# A nanobody against a Hymenobacter DUF4276 family protein

The target, a DUF4276 family protein from Hymenobacter: MRALHLLVEGAGDEQAVPILLRRLLHEEHRRHDWLVDPKHVMKVGGLAKLRSRLGNYIEHLRDKPSCAGALILLDLDDQLPCEEAPALAEEIAALQQLPFPIAVVFAYKEYESWFLASLASIAAGSPHFPDGLTYPNDPEAKRGAKEELDKRMPPLVKYKEVLHQAEFTKLLSFAEARRAPSFQRLERALGELLTAVDMDGGAGMVSPRRR

The starting binder, a nanobody (VHH): DVQLVESGGGLVQAGGSLRVSCAASGRTSSIVAMGWFRQAPGKEREFVAAILWRSGITYYADSVKGRFTISRDSAKNTVYLQMNSLKPEDTAVYYCAAGTSLVIFVFSNPRFYDYWGQGTQVTVSS

Backbone model:
């Protein structure tokens, strides 16, 4: 079975991101032949920390015989996707030997921005929120998605990544999350990664793009 | 979207030199690498050279190493291919290509490149 390995920011991501990707694989792509498991996750701490050890992380993935592809998913916060995504992609490409394709995706401004985009579905399925709750504002306009969740949770309950990120990821609606352009980019990146691996076993492949 | 326009192709005698260029316009901030590919009649499109946009690191097909030089002018979003010591087997349509940041592959594979120019003919006579 082919494994998808993940480089993510922190502990909440370690549980939540495999859930999200399994849901996307199963529900959007009808694929059940990929292994997406928390044990194939490396927590890299953030973009700067990833960059400082980039070669080590990629070399580690190269040593995993079941690894058929990798996906990097990090928060950008106040950094600009149009600047940071190409810079990181170039640094990865400069390593010269990639035994499988690597997808680079940023959550903008943060992973929880996707929860704001999908708050209606999350609230409908969660005891932490009243039904009918929405977030009509642009989910990517500003930082503070965790604070916006805090404001809407019961008294004395705070949003905690290690407790709630995985739970809300199970409840997230893809249709609603697409209000965030960064979520659409995640969907596209995963689809392109799957296509690349299917066509040629991953090695030496480039991403097909619409023209 | 990114648009690519090649120029500078033509007819040259074997042993001669030619420079082709490719101007990028549109959403160029997403470009990670630009490259040149070529296709002779009845053959598959083949990799010639690539350059990483920010670092300037270059890659070449073995058949052109030492003869061809890829370079860029970041201010003009333009990539160049200086072709020296040309041989009749270099005769082909030369295509400019640009790759972006979503999924990263080996640069010699044309699938890395999301955007392509229309091509410019290079003909090397004996």
């Amino acid at each position: 079975m082919r494994a998808l390995h993940l480089l993510v920011e922190g502990a909440g991501d370690e549980q939540a991101v495999p859930i999200l990707l399994r849901r996307l694989l199963h529900e959007e792509h009808r694929r059940h032949d990929w292994l997406v498991d928390p044990k194939h996750v490396m927590k890299v701490g953030g973009l700067a920390k990833l960059r400082s050890r980039l070669g080590n992380y990629i070399e580690h993935l190269r040593d995993k015989p079941s690894c058929a592809g990798a996906l990097i998913l990090l928060d950008l916060d106040d950094q600009l996707p149009c600047e940071e995504a190409p810079a990181l992609a170039e640094e990865i490409a400069a390593l010269q030997q990639l035994p499988f394709p690597i997808a680079v995706v940023f959550a903008y401004k943060e992973y929880e921005s996707w929860f704001l985009a999908s708050l209606a579905s999350i609230a409908a399925g969660s005891p932490h929120f009243p039904d009918g709750l929405t977030y009509p504002n642009d989910p990517e306009a500003k930082r503070g998605a965790k604070e916006e969740l805090d404001k809407r949770m019961p008294p004395l309950v705070k949003y905690k990544e290690v407790l709630h990120q995985a739970e809300f990821t199970k409840l997230l609606s893809f249709a609603e999350a697409r209000r965030a352009p960064s979520f659409q980019r995640l969907e596209r990146a995963l689809g392109e990664l799957l296509t690349a691996v299917d066509m040629d076993g991953g090695a030496g492949m480039v991403s097909p793009r619409r023209r | 979207d990114v648009q690519l326009v090649e120029s500078g192709g033509g007819l040259v005698q074997a042993g001669g030199s030619l420079r082709v260029s490719c101007a990028a316009s549109g959403r160029t901030s997403s470009i990670v690498a630009m490259g040149w590919f070529r296709q002779a009649p009845g053959k598959e499109r083949e990799f010639v050279a690539a350059i990483l946009w920010r670092s300037g690191i270059t890659y070449y097909a073995d058949s052109v190493k030492g003869r061809f030089t890829i370079s860029r002018d970041s201010a003009k979003n333009t990539v160049y291919l200086q072709m020296n010591s040309l041989k009749p087997e270099d005769t082909a349509v030369y295509y400019c290509a640009a790759g972006t940041s979503l999924v990263i592959f080996v640069f010699s594979n044309p699938r890395f490149y999301d955007y392509w120019g229309q091509g410019t003919q290079v003909t090397v006579s004996s």

The site joins a target helix around E90, a strand from I102 to V104, a second helix around L193, and neighbouring loops. The binder's CDR1 and CDR2 meet the first helix, while CDR3 pairs with the strand through backbone hydrogen bonds. Numbering is sequential along each chain, not by an antibody scheme.

Structures and outcomes alike are computed, so each verdict rests on a prediction rather than an experiment. Every trial mutates the template, the best design so far, and is compared with it.

## CDR2 and the far end of CDR3

Trial 1 combines N109→K and Y113→I, and computed binding goes down. In the template, binder N109 rests against target M205, while Y113 has no steady partner. The variant cannot be placed reliably, and the two mutations cannot be judged separately.

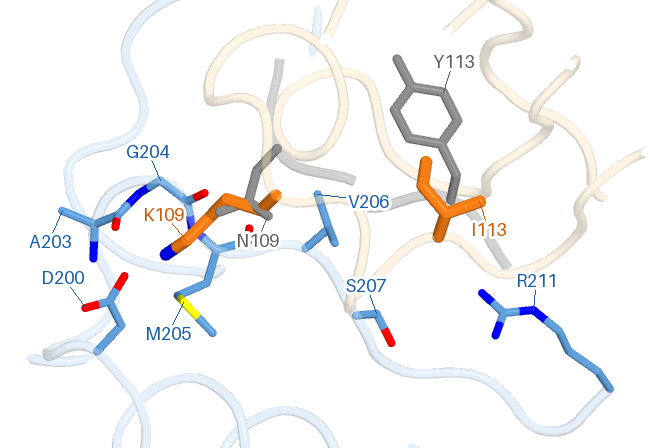
N109→K and Y113→I laid onto the template's pose near target M205 and V206, with old side chains gray, new ones orange and target residues blue. Dashes in these pictures mark polar contacts in a single prediction; only those that persist from model to model count as bonds in the text.

With L52→Y in trial 2, computed binding falls. This CDR2 leucine lies against target E90 and A94. The tyrosine variant has no dependable pose, but a rigid ring may fit poorly so close to the helix.

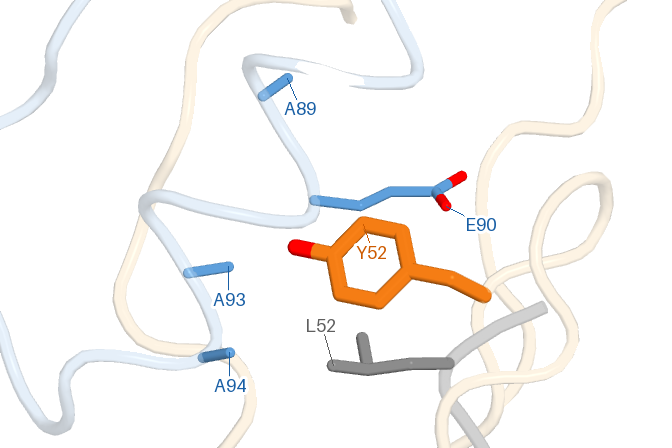
L52→Y beside target A89, E90, A93 and A94.

Trial 3, L52→H, also lowers computed binding and leaves the pose uncertain. Histidine is smaller than tyrosine but likewise flat and partly polar, which suggests that this patch prefers an aliphatic side chain.

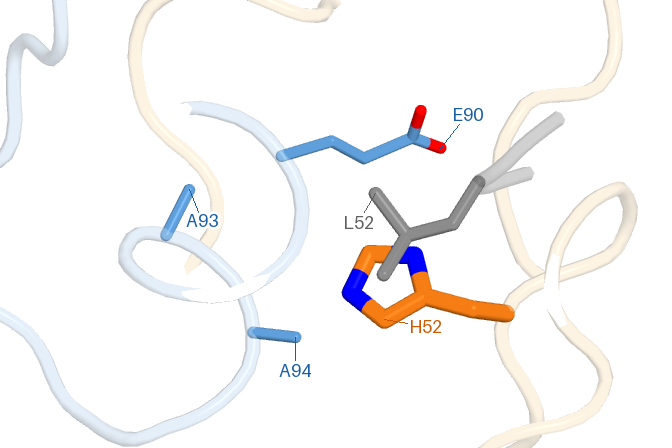
L52→H beside target E90, A93 and A94.

In trial 4, I57→V leaves computed binding about level. The CDR2 isoleucine only grazes target A94; with valine that contact lapses and the pose shifts. The contact seems to matter little, and the template keeps I57.

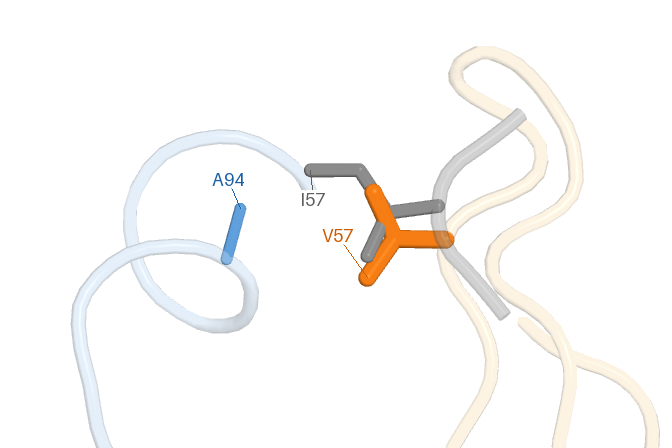
I57→V near target A94.

Trial 5 pairs L52→H with R111→H, and computed binding drops. The template's R111, in CDR3, lies against target M199 and M205, whereas the variant has no trustworthy placement. Since L52→H is unfavorable alone, the effect of H111 remains unknown.

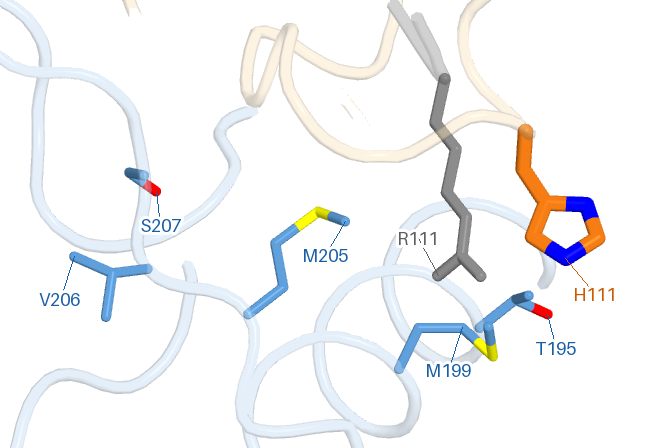
R111→H near target T195, M199 and M205.

## CDR3 along the strand and loops

Trial 6 makes V106→N, and computed binding goes up. Valine touches target G204; in a shifted pose, asparagine instead lies against target Q97 and L98 and hydrogen-bonds to their backbone. Loops often leave backbone groups available, and satisfying them with an amide plausibly explains the gain. N106 enters the template.

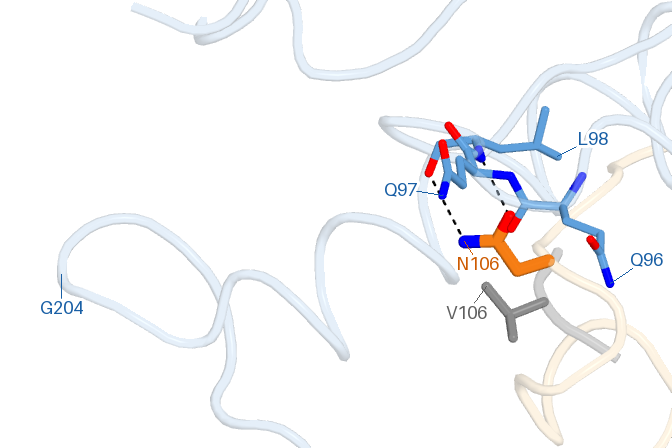
V106→N with target Q96, Q97, L98 and G204.

After R111→G in trial 7, computed binding goes down. The arginine, now resting on target M199, has a long hydrocarbon stem suited to methionine. Glycine removes that surface and loosens the backbone; either might matter, but the variant's pose is too uncertain to tell.

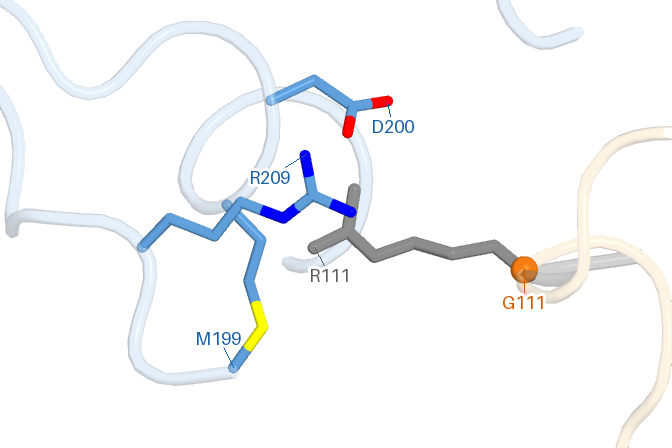
R111→G laid onto the template's pose near target M199, D200 and R209.

Trial 8 joins V103→F to R111→N, and computed binding falls sharply. Binder V103 nestles among target A103, A189, E192 and L193, between strand and helix. No reliable pose emerges for the variant. Phenylalanine may overfill the space, though the arginine is lost too.

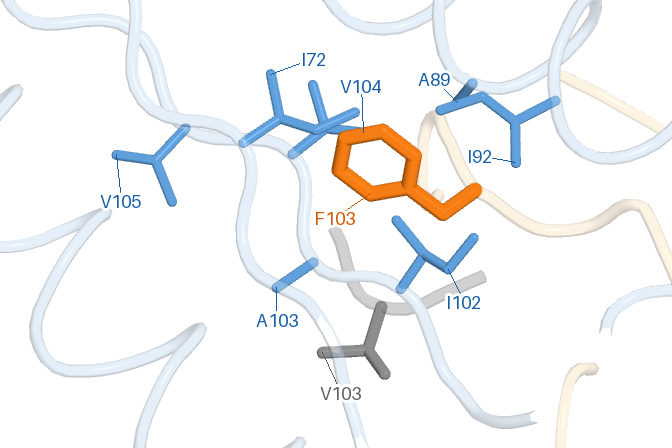
V103→F laid onto the template's pose near target I102, A103 and V104.

V103→S with R111→F, in trial 9, also sends computed binding far down, with no settled pose. Serine would bring a hydroxyl and less nonpolar surface to a largely hydrophobic recess. A preference for valine's size and character fits both trials, but neither isolates position 103.

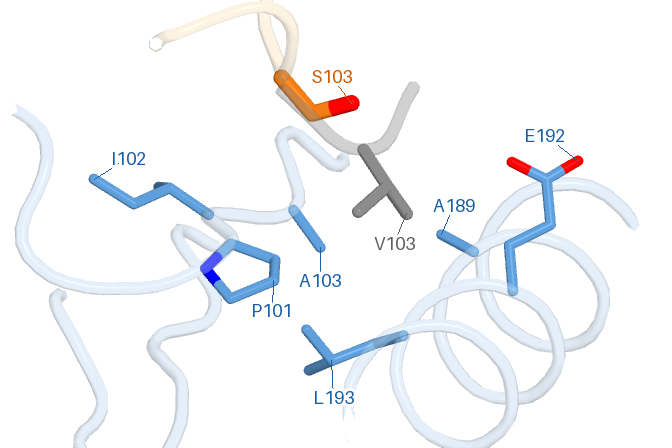
V103→S laid onto the template's pose near target A103, A189, E192 and L193.

## CDR2 and CDR1 around target E90

Trial 10 introduces S55→Y, and computed binding holds roughly steady. Serine makes both a backbone and a side-chain hydrogen bond to target E90. Tyrosine keeps the first, lies against target E90 and E91, and hydrogen-bonds to E91. The exchange appears even, and S55 stays.

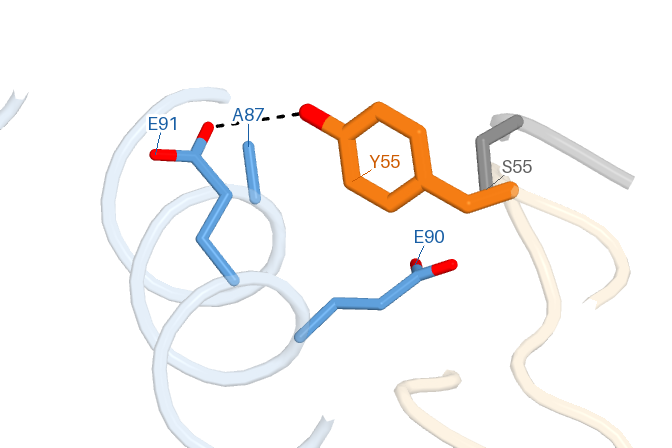
S55→Y beside target A87, E90 and E91.

R54→W lowers computed binding in trial 11. The backbone hydrogen bond to target E90 survives, but side-chain packing moves from target P86 to E90. Losing the proline contact, or a positive charge beside an acidic stretch of helix, may account for the decline.

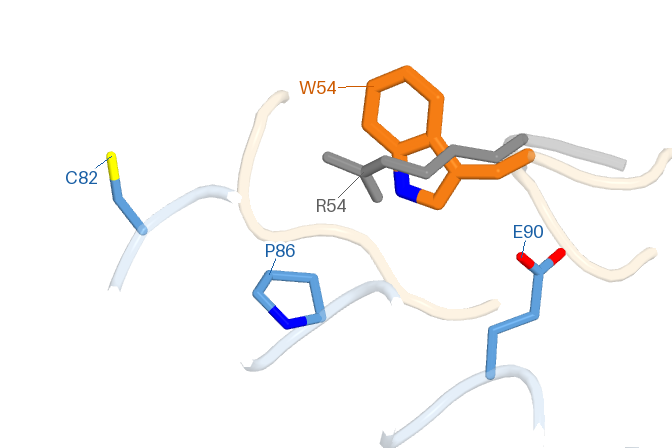
R54→W with target C82, P86 and E90.

In trial 12, S30→E makes little difference to computed binding. Either side chain at this CDR1 position merely brushes target P86, so the new charge probably faces solvent. The template is unchanged.

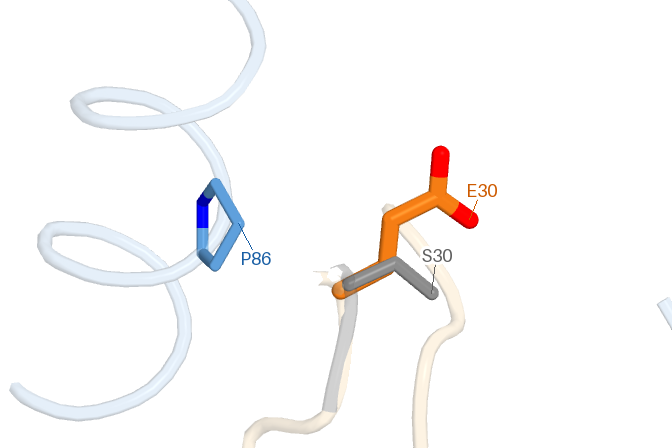
S30→E near target P86.

With V32→I in trial 13, computed binding rises. Both residues contact target P86, A89 and E90, so the partners alone do not explain the gain. One extra carbon may fill the space along the helix more snugly. I32 is carried forward.

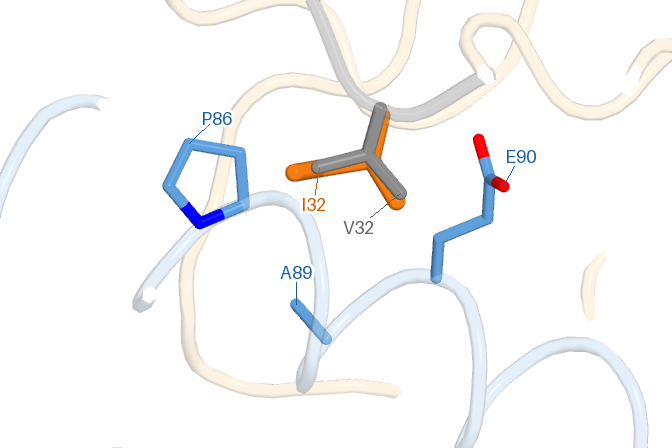
V32→I against target P86, A89 and E90.

## CDR3 and CDR1 beside the first helix

Trial 14 brings I104→V and F105→L together, and computed binding goes up. Binder V104 retains the contacts with target A89, I92, A93 and L98, and the backbone pairing with target I102. Binder L105 keeps target P101 but gives up A196. Smaller hydrophobic residues may let CDR3 settle more easily, though neither can be credited alone. Both join the template.

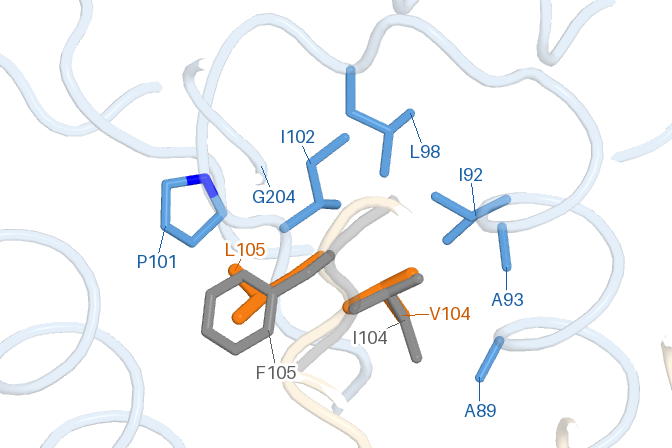
I104→V and F105→L among target A89, I92, A93, L98, P101 and I102.

F107→P raises computed binding in trial 15. Phenylalanine leans on target Q96, whereas proline only skims target A93, and binder L52 gains a contact with that same alanine. Proline may stiffen CDR3 usefully, or removing the aromatic ring may let CDR2 approach. The template takes P107.

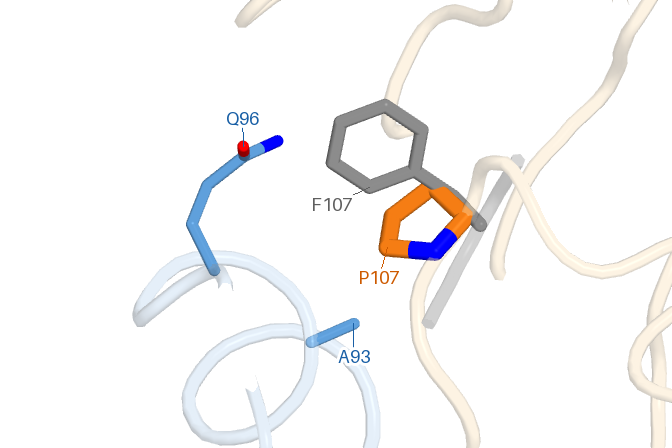
F107→P with target A93 and Q96.

In trial 16, I32→V and N106→P drive computed binding steeply down, and the variant cannot be positioned with confidence. The first shortens the side chain facing target P86, A89 and E90; the second removes the amide that bonds to target Q97 and L98. Earlier templates tolerate V32, so proline is the likelier cause, although it is not tested alone.

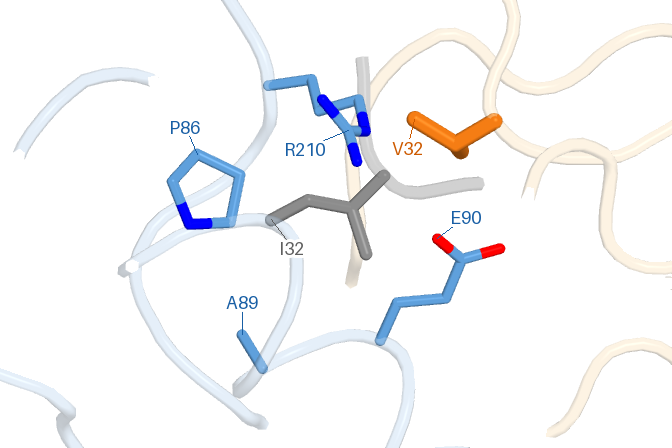
I32→V with target P86, A89, E90 and R210.

Trial 17 makes only N106→D, and computed binding plunges, leaving no credible pose. Aspartate has nearly asparagine's shape, but its charged side chain cannot donate a hydrogen bond. This suggests that N106 donates to backbone carbonyls at target Q97 and L98, which valine and proline side chains cannot do either.

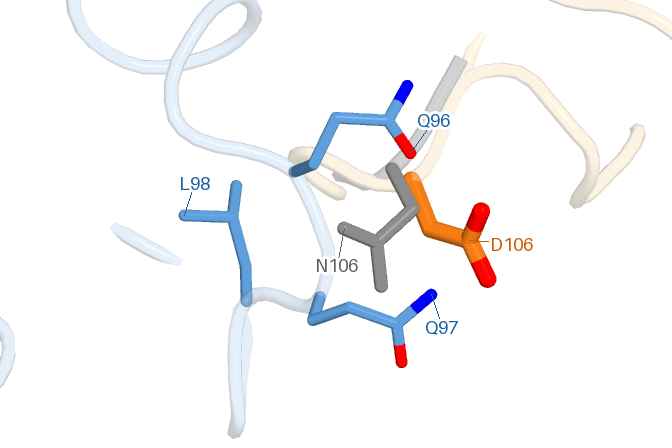
N106→D laid onto the template's pose beside target Q96, Q97 and L98.

With I32→L in trial 18, computed binding drops heavily. Isoleucine fits against target P86, A89 and E90, while the leucine variant's placement is unresolved. The two are equal in size, so shape is the probable issue: isoleucine and valine branch at the β carbon, and leucine one carbon farther out.

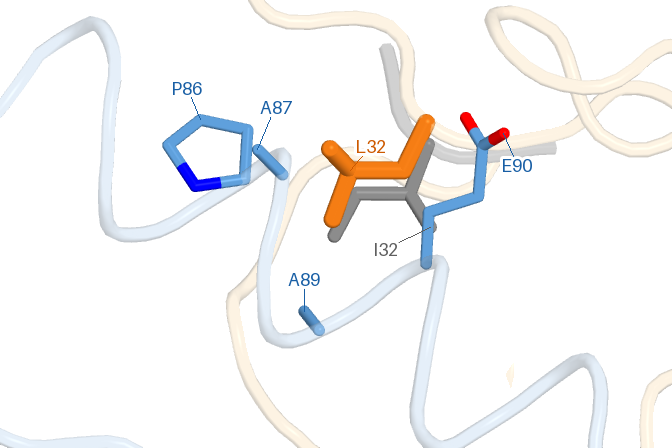
I32→L beside target P86, A87, A89 and E90.

## The assembled interface

The best design is the template left by trial 15, carrying V32→I, I104→V, F105→L, V106→N and F107→P. Its computed binding is far above that of the start, and its interface is predicted with confidence.

Its sequence: DVQLVESGGGLVQAGGSLRVSCAASGRTSSIIAMGWFRQAPGKEREFVAAILWRSGITYYADSVKGRFTISRDSAKNTVYLQMNSLKPEDTAVYYCAAGTSLVVLNPSNPRFYDYWGQGTQVTVSS

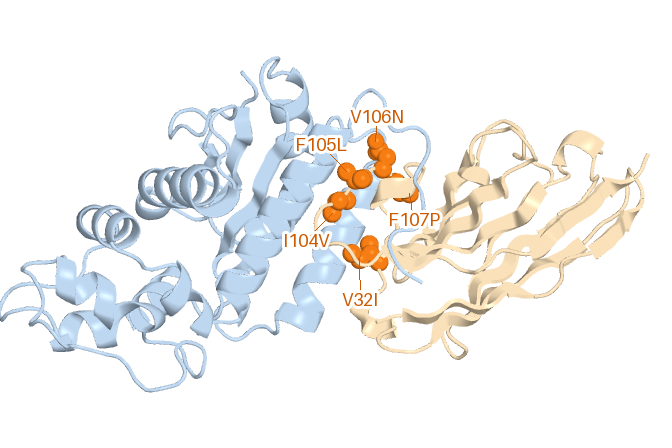
The whole final complex, with the target pale blue, the binder pale orange and side chains that differ from the start as orange spheres.

## What this target wants from a binder

The predictions favor a compact, hydrophobic CDR3 segment along the target's strand. Binder L102 and V104 pair by backbone with target V104 and I102 respectively, binder V103 sits between strand and second helix, and binder L105 covers target P101. Valine and leucine at 104 and 105 are favored as a pair. Beyond them, the preference is for asparagine at 106, bonding to the target's loop backbone, proline at 107, and arginine at 111 against target M199.

On the first helix, the predictions favor a β-branched residue at binder position 32, preferably isoleucine, with leucine at 52 and arginine at 54. Binder residues 53 to 55 hold target E90 through backbone hydrogen bonds. Positions 30, 55 and 57 each tolerate the one substitution tried.

The single changes to avoid, because they lower computed binding, are above all leucine at 32 and aspartate at 106, then tyrosine or histidine at 52, tryptophan at 54 and glycine at 111. Proline at 106 and phenylalanine or serine at 103 are also suspect, though seen only alongside other mutations. At this site, matching a side chain's size appears insufficient: its branching and its ability to donate a hydrogen bond can decide the predicted fit.